# Designing a minibinder against YtxJ

The target is the bacillithiol system redox-active protein YtxJ from Membranihabitans, or possibly one domain of it.

Target sequence: MKNIKELQSTEDLDLLIERSKEKPQIIFKHSTSCSISAFVKNRVYKQLKSDSQDLDFNYLDLIQYRNISNLIADRFQVIHESPQIIVVSKGQSIYNASHLDISMDALPVVLEKIS

Starting 69-residue binder: NKKEKYEELLRQLKEELKKKKKDGKISKIVLRYGDIVTEIENDEEDDEFYINFLKEMIKEVKKLIKELQ

Predicted starting complex, target first:
Amino acid sequence: MKNIKELQSTEDLDLLIERSKEKPQIIFKHSTSCSISAFVKNRVYKQLKSDSQDLDFNYLDLIQYRNISNLIADRFQVIHESPQIIVVSKGQSIYNASHLDISMDALPVVLEKIS
Amino acid sequence: NKKEKYEELLRQLKEELKKKKKDGKISKIVLRYGDIVTEIENDEEDDEFYINFLKEMIKEVKKLIKELQ
């Protein structure tokens, strides 16, 4: 299984921002009480398991850590959605997708643009 | 547009729910949302889990459609 970091504190987010200066950071926000979010999470994790790309993937339980979810929306100026994927590079959001639009297939194109 | 993709997914979910009730155990569900295709394999013995999942998905997709209006 790929190494998936969990965001559980404001320090975790600060460290993510620092890492984004050298390698894009993917944030996946999941609502544990939502069927669409569970459906999308299942699809995303299957794609991660089968994909050979070395991605820095960061998971947020947005029900448990609403304060971090709010901070992400404010810091990156992205309207909060559930579920939501955000790609952060050099401390800035360069891509986001929400709900059923989330697909890991979109990421190679996004990542190519910044390389 | 997004509303049209939600409405088409809703039609697919309703059709899958109807099939599940008619044909018994479903081994695989294929759902399309625009260009994104999702396959869900039923490796569980409990059909009720998948019926409830389809019902909850229908409810939540209807909510998304309503929020766009």

The target's site combines helical residues, including Ser35, Ile36, Phe39, Asn42, Arg43 and Lys46, with the loop residues Cys34, His99, Leu100 and Asp101. All structures and binding effects here are predicted by computation, not measured.

Edits always name binder residues, and each round modifies the incumbent, the best design so far.

## Round 1

What does Lys2→Trp/Met57→Arg/Glu60→Val do?

Result: The modelled interaction gets much weaker, with no reliable pose. Trp2 cannot keep the salt bridge to target Asp101, Arg57 brings charge toward nonpolar target Ile36 and Phe39, and Val60 cannot hydrogen-bond to the target's Ser35 and Ile36 backbone. Any could be responsible.

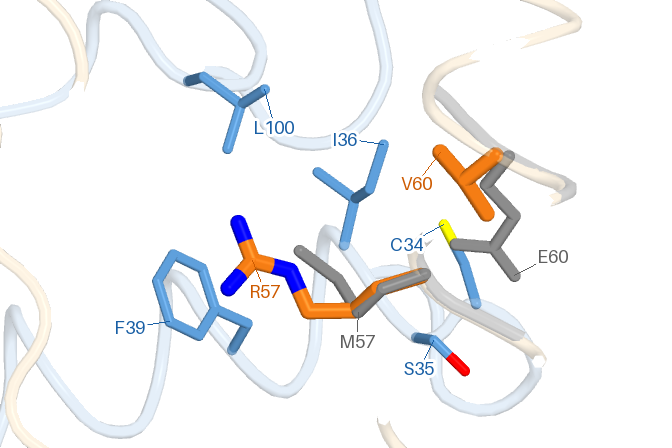
Met57→Arg/Glu60→Val overlaid on the earlier pose near target Ser35, Ile36 and Phe39, with old side chains gray, new ones orange and target residues blue. Dashes in these pictures mark polar contacts in a single prediction; the discussion ignores those that don't recur across predictions.

## Round 2

How does Glu56→Gln, in helix 2, fare?

Result: It scores above the incumbent and is kept. Both side chains only graze target Ser35, so contacts do not explain why removing this charge helps.

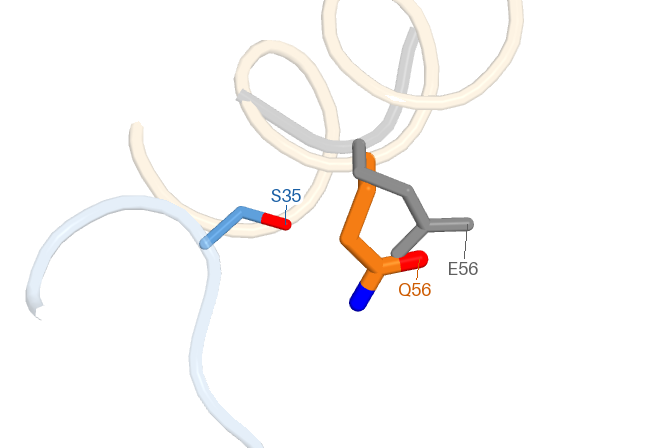
Glu56→Gln beside target Ser35.

## Round 3

What follows from Tyr6→Leu/Ile36→Tyr/Thr38→Val/Glu60→Asp?

Result: The variant is far inferior by the score and has no dependable placement. Val38 lacks the hydroxyl that bonded to target Arg43, and Asp60 has less reach toward the target backbone. Reshaped packing against target Leu100 and Arg43 may also contribute.

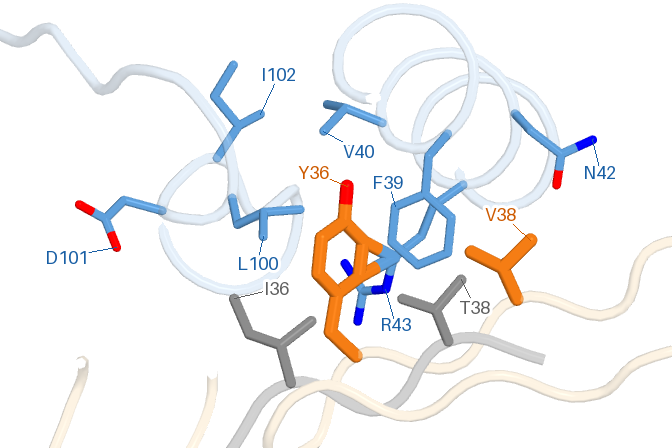
Ile36→Tyr/Thr38→Val near target Phe39 and Arg43.

## Round 4

How does Ile40→Tyr/Gln56→Leu/Met57→Leu compare?

Result: It is expected to be a weaker binder. Both leucines keep their predecessors' contacts, but loop residue 40 trades target Phe39 for Asn42. Lost nonpolar packing is a plausible, unisolated cause.

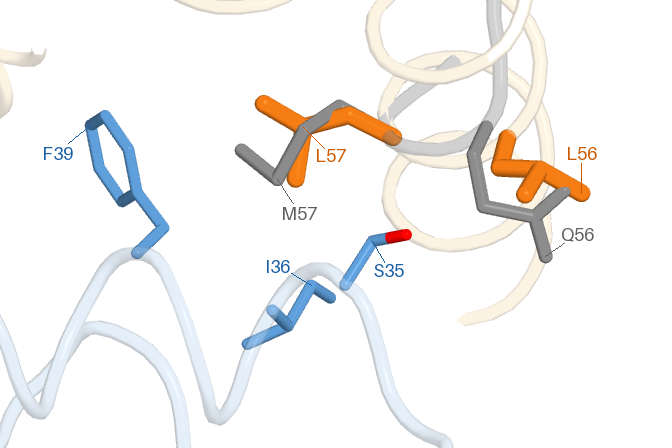
Gln56→Leu/Met57→Leu beside target Ser35, Ile36 and Phe39.

## Round 5

What happens with Lys2→His/Leu9→Ile/Leu64→Phe?

Result: It scores far below the incumbent, without a trustworthy pose. Mostly neutral histidine is a poor salt-bridge partner for target Asp101. Ile9 branches differently where leucine met target Leu100, and Phe64 might crowd target Ile36 and His99.

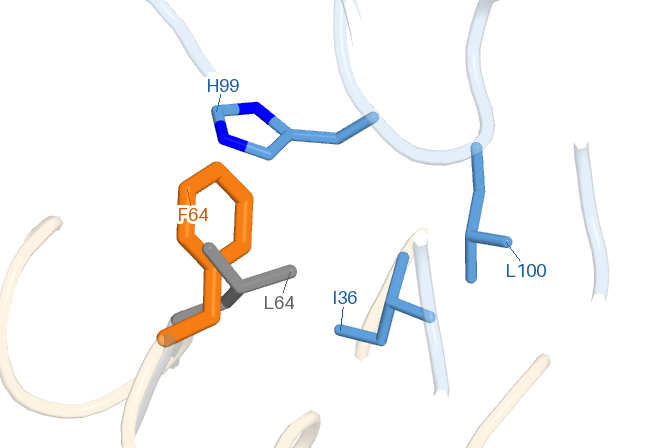
Leu64→Phe near target Ile36, His99 and Leu100.

## Round 6

What is the effect of Leu31→Ile, in strand 1?

Result: The modelled interaction gets weaker. Residue 31 loses its hold on target Phe39, and binder Glu39 loses a backbone hydrogen bond to target Lys46. In this setting, moving the side chain's branch seems to disturb the fit.

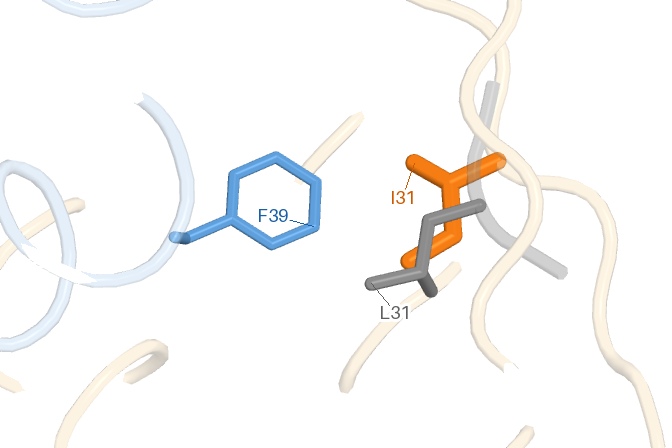
Leu31→Ile beside target Phe39.

## Round 7

Does Val37→Glu, in strand 2, matter?

Result: It scores level with the incumbent, which stays. Neither residue steadily touches the target, which may explain why the charge is tolerated.

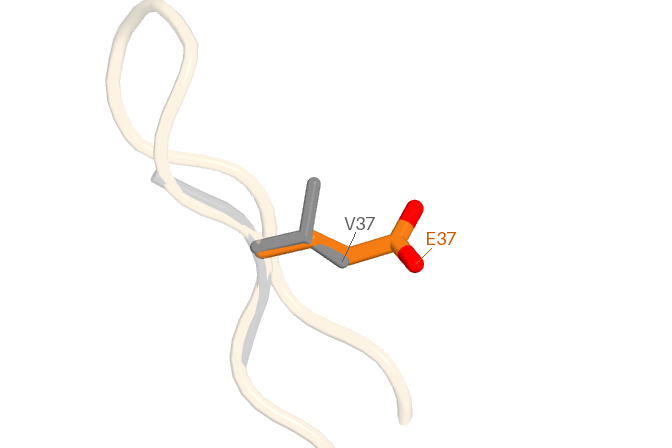
Val37→Glu, with no target residue close enough to draw.

## Round 8

Where does Tyr33→Leu, in strand 1, lead?

Result: The design is expected to be a much weaker binder, and its pose becomes uncertain. Tyrosine lay against target Leu100 and Asp101 and hydrogen-bonded to the latter. Leucine has neither ring nor hydroxyl, and probably cannot fill that space.

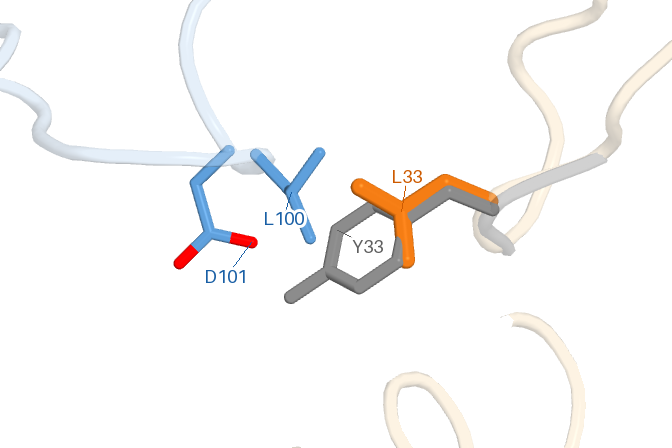
Tyr33→Leu overlaid on the earlier pose near target Leu100 and Asp101.

## Round 9

What about Lys2→Arg, in helix 1?

Result: The score is essentially unchanged, and Lys2 stays. Arginine preserves the salt bridge to target Asp101, so either positive side chain appears to serve.

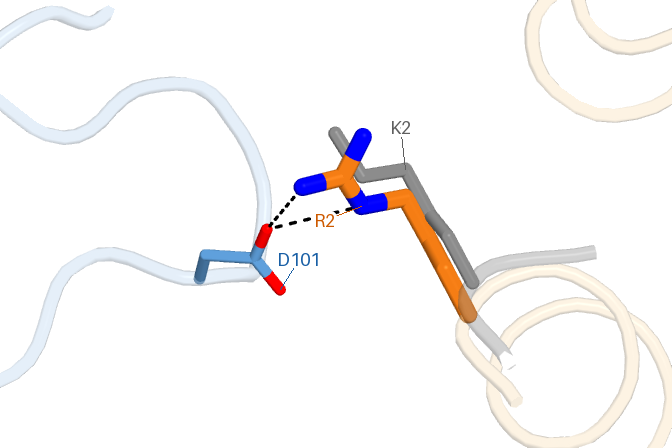
Lys2→Arg beside target Asp101.

## Round 10

How does Asp35→Gly/Glu48→Asp/Met57→Phe perform?

Result: It is superior by the score and becomes the incumbent. Only residue 57 touches the target, and its ring may fill the space against target Ser35, Ile36 and Phe39 better than methionine, though its share is not isolated.

Binder Tyr33 and Phe53 gain backbone hydrogen bonds to target Arg43 and Ser35 respectively, and binder Leu64 reaches target Leu100. Binder Ile36 leaves target Ser103, while Tyr33 leaves target Asp101, so that hydrogen bond appears dispensable.

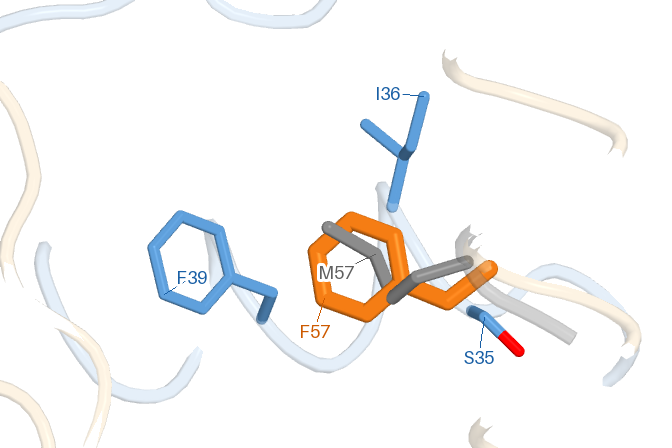
Met57→Phe beside target Ser35, Ile36 and Phe39.

## Round 11

What comes of Glu16→Leu/Leu31→Ile/Val37→Glu/Glu44→Pro?

Result: The modelled interaction gets stronger, and all four edits carry forward. Unlike in round 6, Ile31 rests against target Phe39, suggesting that its fit depends on its surroundings. Binder Thr38 and Ile40 gain contact with target Asn42. The other edited residues make no steady target contact, so any contribution is probably indirect.

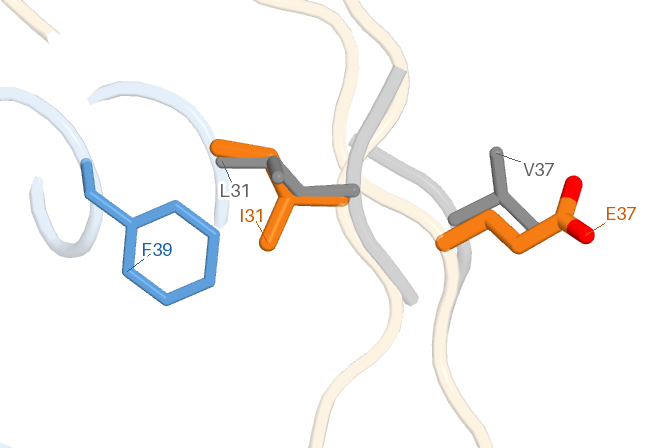
Leu31→Ile/Val37→Glu, with target Phe39.

## Round 12

What does Tyr33→Ile/Phe53→His/Phe57→Tyr bring?

Result: It scores far below the incumbent, and no reliable pose emerges. Ile33 removes the ring that lay against target Phe39 and Leu100, echoing round 8. His53 and Tyr57 add polar groups around target Ser35, Ile36 and Phe39, where burying them could be costly.

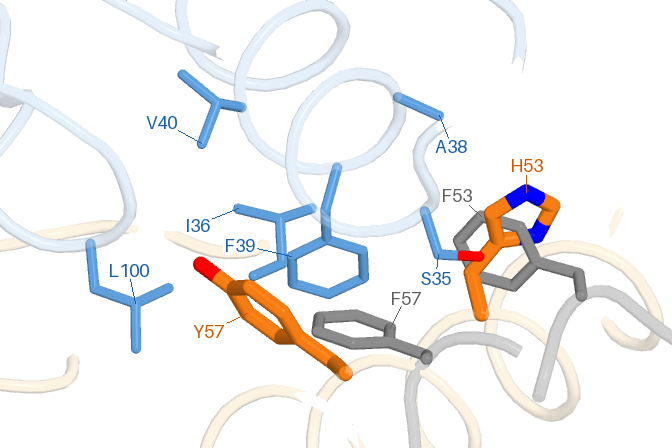
Phe53→His/Phe57→Tyr near target Ser35, Ile36 and Phe39.

## Round 13

How does Tyr6→Leu/Ile36→Tyr/Thr38→Ser turn out?

Result: It is inferior by the score. Leu6 only brushes target Leu100, while Tyr36 still meets target Arg43. Ser38, a methyl group smaller, keeps target Phe39 but loses Asn42 and Arg43. Binder Ile40 also loses target Phe39 and Asn42, and binder Leu64 loses target Leu100, suggesting a looser interface overall.

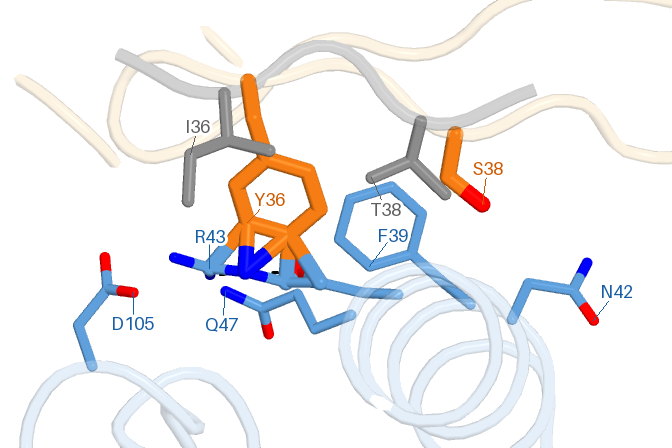
Ile36→Tyr/Thr38→Ser near target Phe39, Asn42 and Arg43.

## Round 14

What happens when helix 2 takes Gln56→Arg/Phe57→Tyr/Glu60→Lys?

Result: The modelled interaction gets far weaker, with no convincing placement. Glu60 accepted hydrogen bonds from the target's Ser35 and Ile36 backbone, which lysine's side chain cannot do. The added charge at 56 and hydroxyl at 57 may compound the loss.

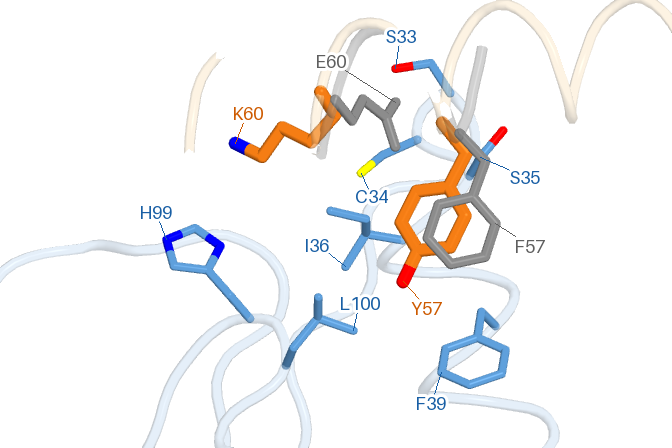
Phe57→Tyr/Glu60→Lys overlaid on the earlier pose near target Cys34, Ser35, Ile36 and Phe39.

## Round 15

How does Ile31→Leu/Phe57→Met/Glu60→Asp measure up?

Result: It is expected to be a much weaker binder. Leu31 and Met57 retain their packing partners. The shorter Asp60 hydrogen-bonds to target Ser35 but loses target Cys34 and both bonds to the target backbone, making it the leading suspect. Binder Phe53 also loses its backbone bond to target Ser35, although Met57 gains one.

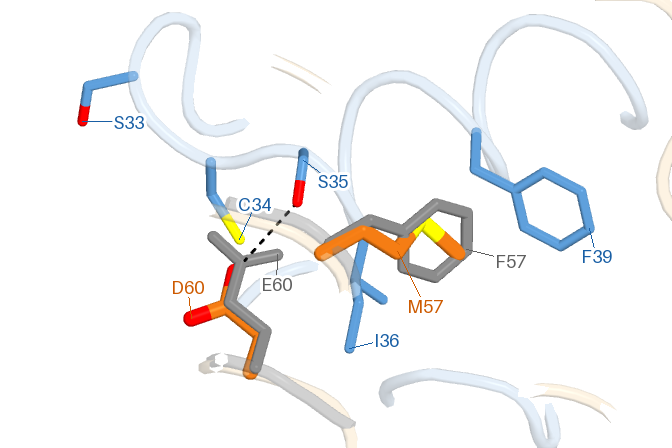
Phe57→Met/Glu60→Asp near target Cys34, Ser35, Ile36 and Phe39.

## Round 16

What is the outcome of Lys18→Glu/Glu41→Pro/Lys55→Glu?

Result: It scores above the incumbent and replaces it. Both new glutamates lack steady target contacts, Pro41 just grazes target Asn42, and binder Ile40 loses that same neighbor. Contacts do not explain the gain, though a stiffer loop or more negative charge might.

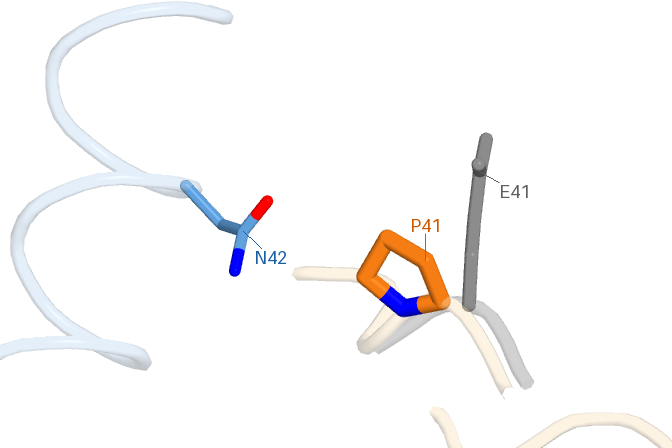
Glu41→Pro beside target Asn42.

## Round 17

What does Tyr6→His, in helix 1, change?

Result: The modelled interaction stays about as strong, and Tyr6 remains. Histidine still lies against target Leu100, so a smaller ring seems sufficient.

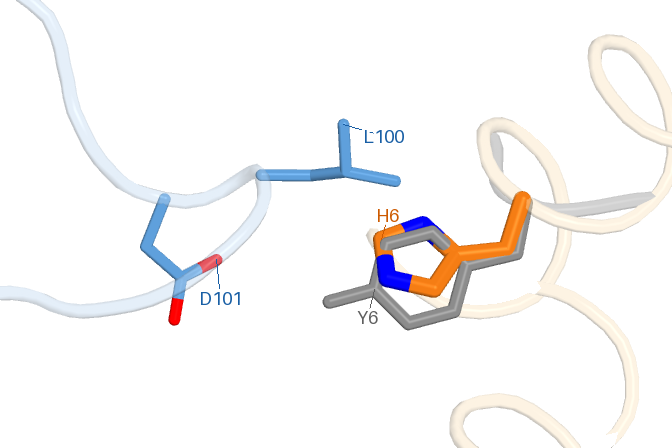
Tyr6→His near target Leu100 and Asp101.

## Round 18

And Glu4→Arg/Lys5→Met/Tyr6→His?

Result: It is comparable by the score, so the incumbent stands. His6 again meets target Leu100, while positions 4 and 5 have no steady target contact before or after. Lys5's initial salt bridge to target Asp101 has already lapsed in the incumbent.

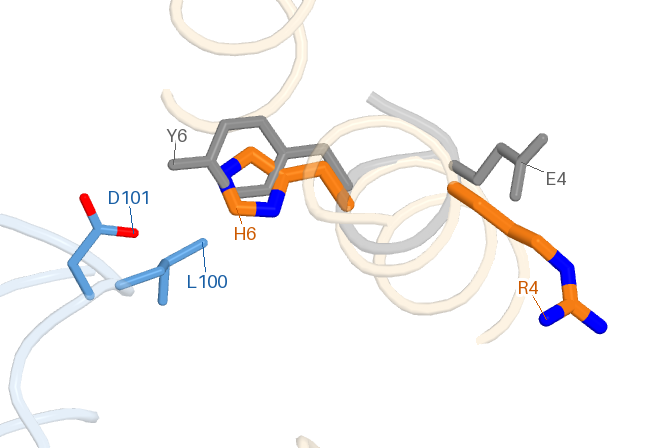
Glu4→Arg/Tyr6→His, with target Leu100 and Asp101.

## What the target wants

The best design comes from round 16 and carries the edits of rounds 2, 10, 11 and 16. It has a confidently predicted interface and is expected to be a much stronger binder than the start.

Final sequence: NKKEKYEELLRQLKELLEKKKKDGKISKIVIRYGGIETEIPNDPEDDDFYINFLEQFIKEVKKLIKELQ

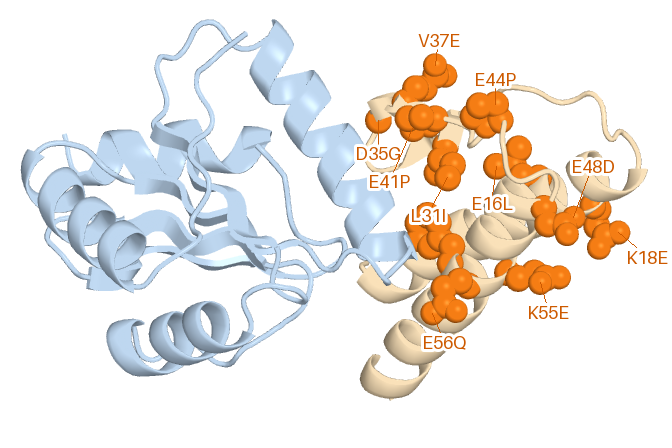
The final complex, with the target pale blue, the binder pale orange and side chains that differ from the start as orange spheres.

Around target Ser35 and Ile36, the predictions favor binder Glu60, long enough to hydrogen-bond to their backbone, beside nonpolar Phe57 and Phe53 and neutral Gln56. Every variant replacing Glu60 scores far below its incumbent, though each carries other edits too.

Around target Phe39 and Arg43, they favor close packing by binder Ile31, Ile36, Thr38 and Ile40, with the aromatic Tyr33 spanning target Phe39 and Leu100. Binder Glu37 adds a backbone hydrogen bond to target Lys46. Target Leu100 is also covered by binder Leu9, Leu64 and a ring at position 6, either tyrosine or histidine. Target Asp101 pairs with lysine or arginine at binder position 2.

The clearest edit to avoid is replacing the ring of binder Tyr33 with a smaller aliphatic side chain. Combined edits also argue against shortening or reversing the charge of binder Glu60, adding polar groups at 57, or shrinking Thr38. Even a conservative swap, such as leucine to isoleucine at 31, needs judging in its current surroundings.